Engineer: The target is an SMI1/KNR4 family protein from Pseudomonadota, possibly a single domain of it: MRRYHSHLGRDIVLTGGSARDLAPGQFGVLAIDGGAGGWSVVHKGPDGEVVELNNEMHFELPEEALGFVKELIGLMASEDPAA

The starting binder is a nanobody: QVQLVESGGGLVQAGGSLRLSCAASGNIGKFNNMGWYRQTPGSQRELVATIMRRGGSFAGNTNYVDSVKGRFTISGDNAKNTVYLQMSSLKPEDTAVYYCNLFVLIARTLSRNYYWGQGTQVTVSS

The two are predicted to dock like this:
Amino acid sequence: MRRYHSHLGRDIVLTGGSARDLAPGQFGVLAIDGGAGGWSVVHKGPDGEVVELNNEMHFELPEEALGFVKELIGLMASEDPAA
Amino acid sequence: QVQLVESGGGLVQAGGSLRLSCAASGNIGKFNNMGWYRQTPGSQRELVATIMRRGGSFAGNTNYVDSVKGRFTISGDNAKNTVYLQMSSLKPEDTAVYYCNLFVLIARTLSRNYYWGQGTQVTVSS
Repeated sequence: MRRYHSHLGRDIVLTGGSARDLAPGQFGVLAIDGGAGGWSVVHKGPDGEVVELNNEMHFELPEEALGFVKELIGLMASEDPAA
Repeated sequence: QVQLVESGGGLVQAGGSLRLSCAASGNIGKFNNMGWYRQTPGSQRELVATIMRRGGSFAGNTNYVDSVKGRFTISGDNAKNTVYLQMSSLKPEDTAVYYCNLFVLIARTLSRNYYWGQGTQVTVSS
């Protein structure tokens, strides 16, 4: 099941599937082991490369992961080089 | 630039305890996590524990490898930019070099930077 969010003009896909559910340029919140292993945050670049954004630190709840991505997008919009 | 200083390793009997510390200096940004990895000769480094730092402060989010759950606790001290690994009920299989790790996400570019300490030996005798 996929859910779509938009934040400051950036797309975020919440999915129980994999990074294959992402289009280029989208952020993803991906379930690990159906959610039992937590939720990871990723970005699929314009060339289709997928990178994990929070190393091996997974979130217990999908809404925590979504909040992380929204905060990150907000800092990208502010162009804060220290963030 | 960013530097990590580890301390607290050593030799301890099985069932004993040790506390590792890692102090970070320099500009580490707002999106990072810190933690501990360990390595035995001939193997790759493995995750032990991490703690997330968000908005410049340690958040409550932690992650542990299954083999240390209930025995090891990671915590942070924002005033000192320091993380601690409290290791209890130590077993011979915990013997390894423990490396402090700092992961930094640069928001503007989505760049991922990794910093490592020099390592501290933990030896658990049977």

Where does it sit?

Analyst: Against target helix residues including F68, E71, L72, L75 and M76, strand residues such as F27 and H43, and loops around L53 to F59 and S78 to A83. Numbering is sequential along each chain, with no antibody scheme. All structures and binding effects here are computed, not measured.

Engineer: Binder L110, in CDR3, rests against target F27, H43, L72 and M76. Before I order L to A at position 110, does it hurt predicted binding?

Analyst: Yes, predicted binding suffers badly, and the mutant has no reliable placement. Alanine probably leaves this largely hydrophobic pocket unfilled.

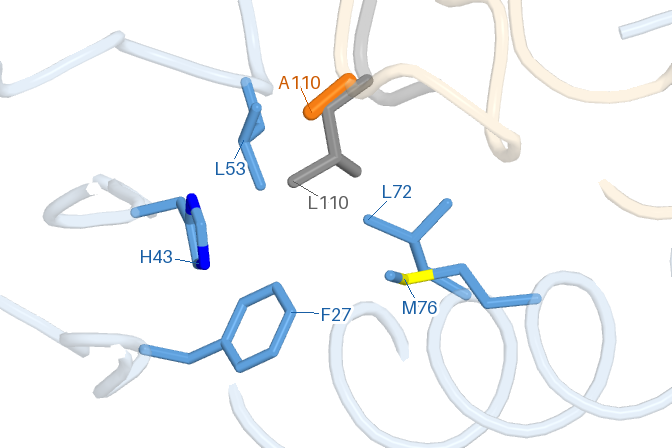
L to A at position 110, with the old side chain gray, the new one orange, and target F27, H43, L53, L72 and M76 blue. The close-ups each come from a single predicted structure, whose polar contacts are dashed; the discussion ignores those that don't recur across predictions.

Engineer: Binder R112, in CDR3, touches target V51. True or false: R to Y at position 112 is predicted to loosen binding.

Analyst: True, modelled binding is looser. Tyrosine still touches V51, and CDR3 gains contacts with target L75 and D80, but binder F103 loses target N54. That mixed exchange offers no clear explanation.

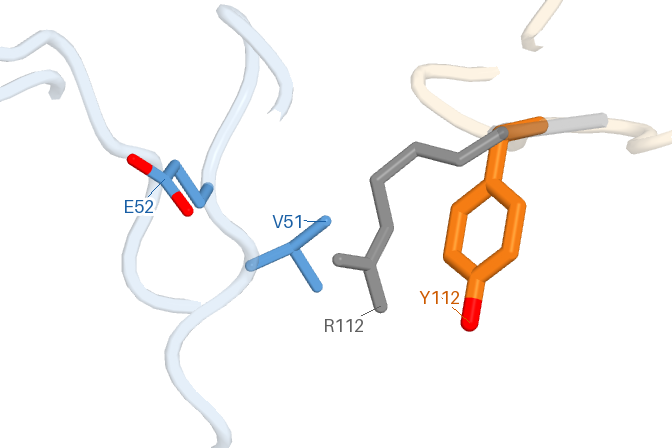
R to Y at position 112, with target V51 and E52.

Engineer: Binder G55, in CDR2, only grazes target E71. Might G to L at position 55 make a weaker binder?

Analyst: It is predicted to be stronger, in fact, and becomes the working design. Leucine lies against E71, probably covering its hydrocarbon stem. Binder Y37 also gains a hydrogen bond to target E56, and binder A107 reaches target L75.

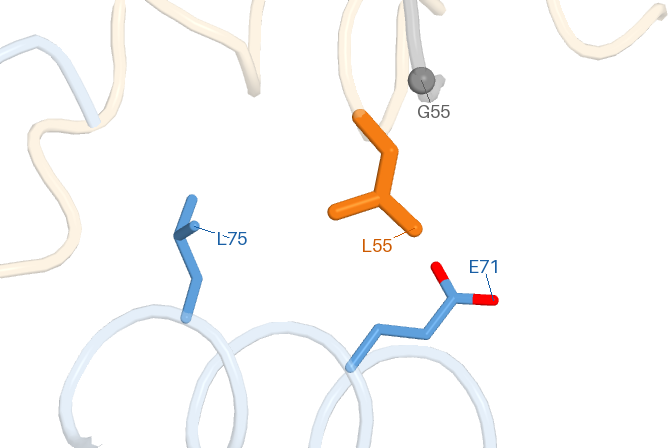
G to L at position 55, with target E71 and L75.

Engineer: Binder F103, in CDR3, now contacts target L53. What does F to W at position 103 do?

Analyst: It strengthens predicted binding and is carried forward. Tryptophan spans target L53, N54 and N55, while binder N63 meets target M57. The larger ring plausibly covers this loop more fully.

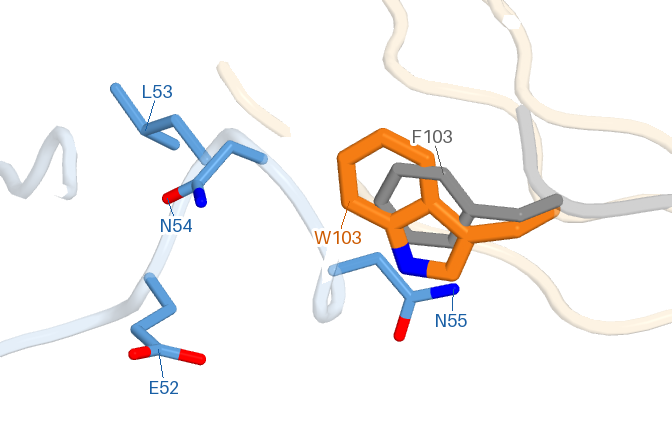
F to W at position 103, with target E52, L53, N54 and N55.

Engineer: Binder V104, in CDR3, has no lasting target contact. What's the likely effect of V to I at position 104?

Analyst: Likely a loss, by the predictions. Isoleucine finds no steady partner either, and binder R108 loses its backbone hydrogen bond with target A83. The added bulk may shift CDR3.

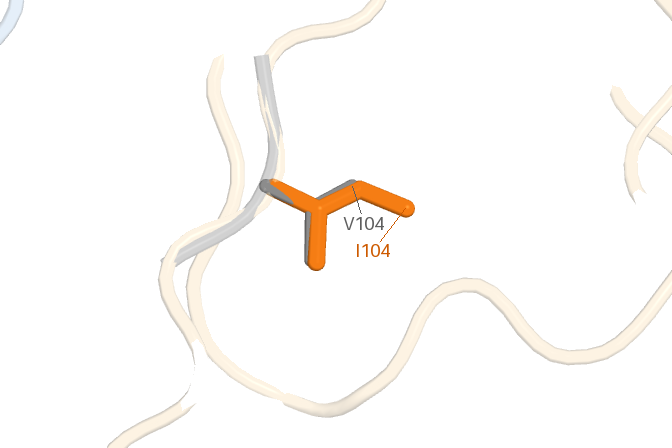
V to I at position 104, with no target residue near enough to draw.

Engineer: Binder L55 lies against target E71. Before I order L to I at position 55, does it hurt?

Analyst: Yes, computed binding suffers greatly. Isoleucine keeps the E71 contact, but the backbone bond between binder R108 and target A83 disappears. Branching next to the backbone may suit CDR2 poorly.

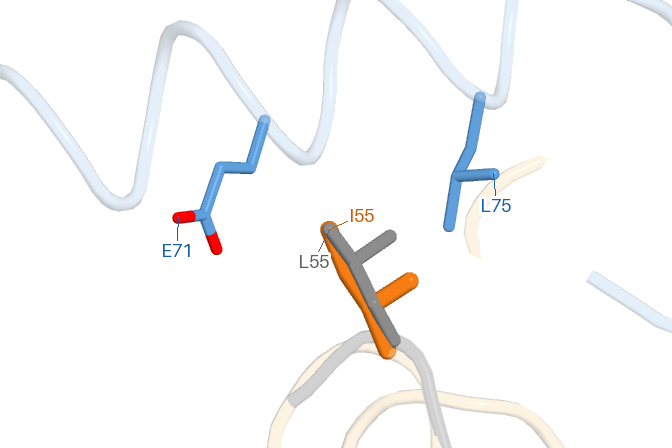
L to I at position 55, with target E71 and L75.

Engineer: Binder K30, in CDR1, touches target L75 and A82. True or false: with K to R at position 30, predicted binding is weaker than the working design's.

Analyst: False; it is predicted to be roughly equal, so lysine stays. Arginine keeps those contacts and forms a salt bridge with target D80. Lysine makes that bridge in the starting design, so either positive residue seems to serve.

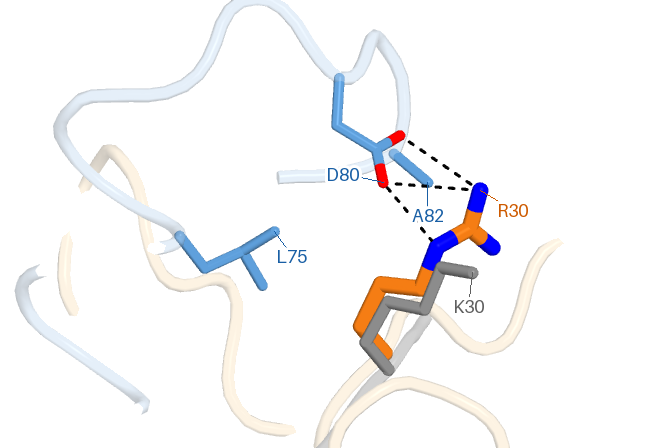
K to R at position 30, with target L75, D80 and A82.

Engineer: Binder F31, in CDR1, nestles among target F68, E71, L72 and L75. Could you tell me whether F to Q at position 31 weakens the binder?

Analyst: Not weaker, just about equivalent in the predictions, and phenylalanine stays. Glutamine retains only L75, and binder R108 loses its hold on target A83. Binder L55 gains target L75, which may compensate, but the contacts don't fully explain the tolerance.

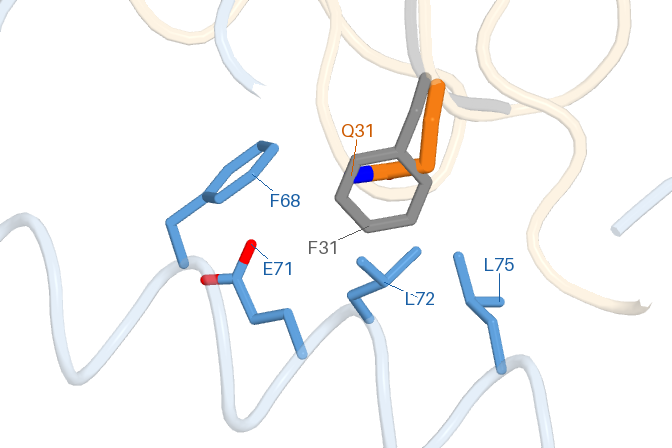
F to Q at position 31, with target F68, E71, L72 and L75.

Engineer: Binder L110 now touches target F27, H43, L53, L72 and M76. What does L to V at position 110 do?

Analyst: It sharply weakens predicted binding. Valine keeps H43, L53 and M76 but seems too short for F27 and L72. Binder N63 also loses target M57, and binder W103 loses target N54.

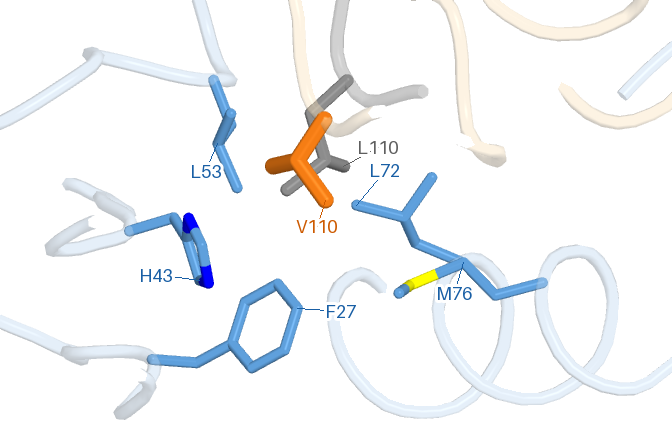
L to V at position 110, with target F27, H43, L53, L72 and M76.

Engineer: Binder L105, in CDR3, sits against target L53 and L72. What's the likely effect of L to F at position 105?

Analyst: A large loss is expected, with no dependable bound arrangement. The rigid ring is probably too bulky for the space beside those leucines.

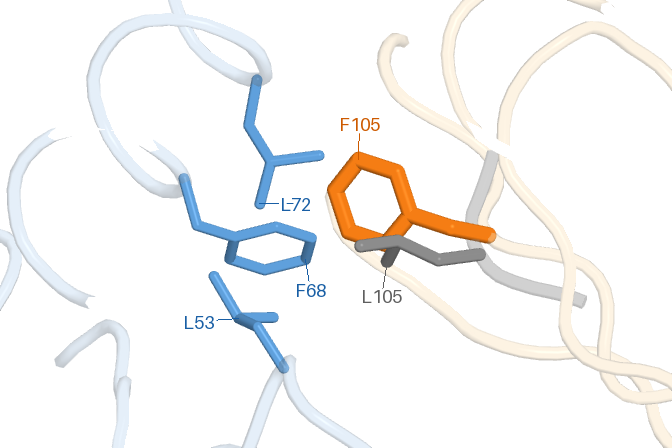
L to F at position 105, with target L53, F68 and L72.

Engineer: Binder L110 occupies the pocket of target F27, H43, L53, L72 and M76. Before L to H at position 110 goes on the order sheet, does it hurt?

Analyst: Yes, modelled binding suffers severely, and the mutant cannot be placed with confidence. A flat, polar ring likely matches this greasy pocket poorly.

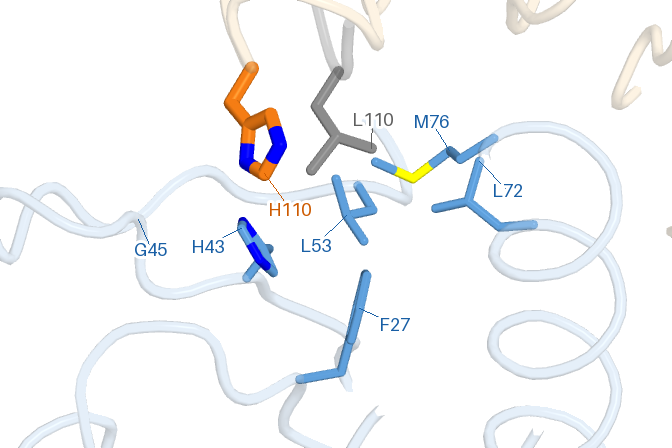
L to H at position 110, with target F27, H43, G45, L53, L72 and M76.

Engineer: Binder A107, in CDR3, touches target L75 and A83, bonding backbone to backbone with the latter. True or false: A to D at position 107 loosens predicted binding.

Analyst: True, it is predicted to be far looser, and no trustworthy complex emerges. Aspartate probably forces a charge into a tight, nonpolar spot near the target's acidic E79.

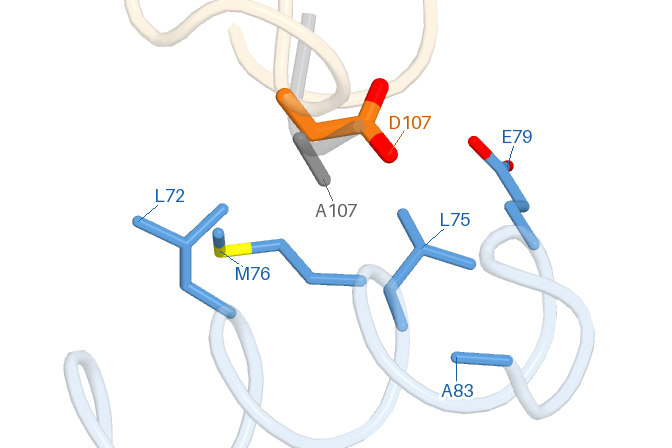
A to D at position 107, with target L72, L75, M76, E79 and A83.

Engineer: Binder L55 leans on target E71. I wonder whether L to H at position 55 makes a weaker binder.

Analyst: Yes, a much weaker one, as computed. Histidine touches E71 and adds a hydrogen bond to it, but binder K30, N63 and R108 lose packing against target L75, M57 and A83, respectively. The new bond apparently cannot repay that disturbance.

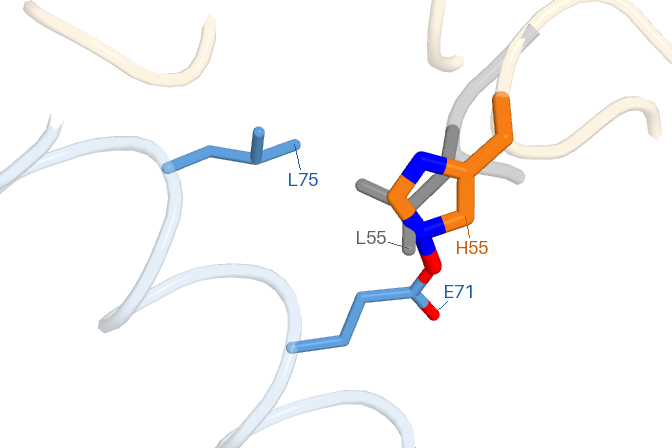
L to H at position 55, with target E71 and L75.

Engineer: Binder S57, in CDR2, makes no consistent target contact. What does S to N at position 57 do?

Analyst: It strengthens modelled binding, and the replacement joins the working design. Asparagine has no steady target partner either, so the contacts leave this gain unexplained.

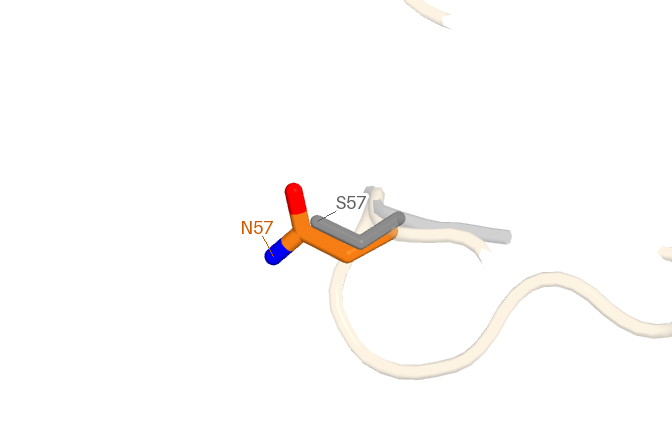
S to N at position 57, with no target residue near enough to draw.

Engineer: Binder R108, in CDR3, hydrogen bonds to target D80's backbone and rests on target A83, pairing backbones with it. What's the likely effect of R to G at position 108?

Analyst: Likely a large loss in predicted binding. Glycine merely brushes target P81, and binder K30 loses target A82. Removing the side chain probably costs an anchor and leaves CDR3 floppier.

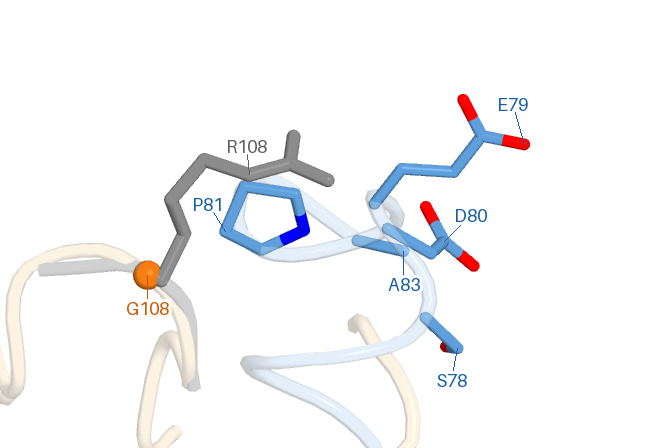
R to G at position 108, with target S78, E79, D80, P81 and A83.

Engineer: Binder R108 holds target D80 and A83 in the working design. Before I order R to V at position 108, does it hurt?

Analyst: Yes, predicted binding suffers. Valine settles against target E79 and D80, but binder K30 loses its D80 salt bridge and its contact with target A82, and binder A107 loses its backbone bond to target A83. The remaining packing may explain why valine costs less than glycine.

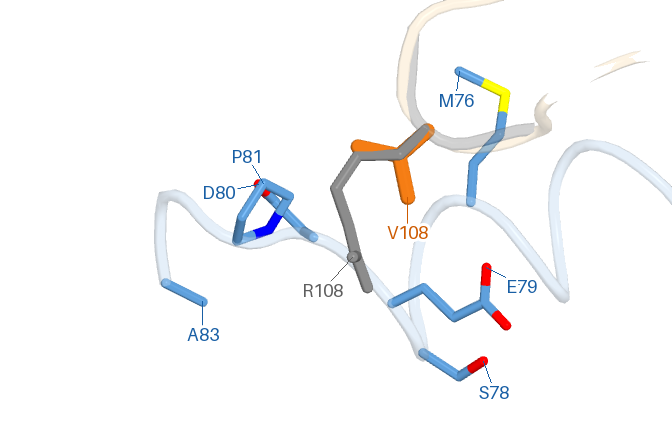
R to V at position 108, with target M76, S78, E79, D80, P81 and A83.

Engineer: Which design comes out best?

Analyst: The one combining G to L at position 55, F to W at position 103 and S to N at position 57. It is predicted to bind far better than the start, with a confidently modelled interface: QVQLVESGGGLVQAGGSLRLSCAASGNIGKFNNMGWYRQTPGSQRELVATIMRRLGNFAGNTNYVDSVKGRFTISGDNAKNTVYLQMSSLKPEDTAVYYCNLWVLIARTLSRNYYWGQGTQVTVSS

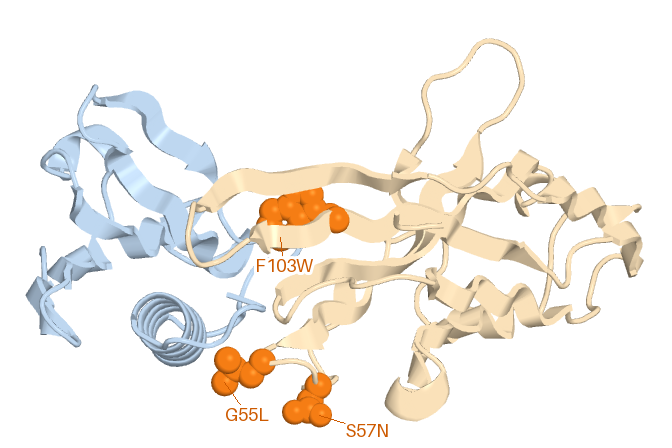
The whole final complex, with the target pale blue, the binder pale orange and side chains that differ from the start as orange spheres.

Engineer: What does this target want from a binder?

Analyst: The predictions favor a closely fitted hydrophobic CDR3: leucine at 110 in the pocket by target F27 and M76, leucine at 105 against target L53 and L72, and tryptophan at 103 over target L53 to N55. They also favor a small alanine at binder 107 and arginine at 108 to hold the target's D80 to A83 stretch.

In the binder's CDR2, they prefer leucine at 55 against the target helix and, for unclear reasons, asparagine at 57. CDR1 looks more tolerant, accepting arginine at 30 or glutamine at 31.

They argue against shrinking binder 110 or making it polar, a ring at 105, a negative charge at 107, glycine or valine at 108, isoleucine or histidine at 55, isoleucine at 104 and tyrosine at 112.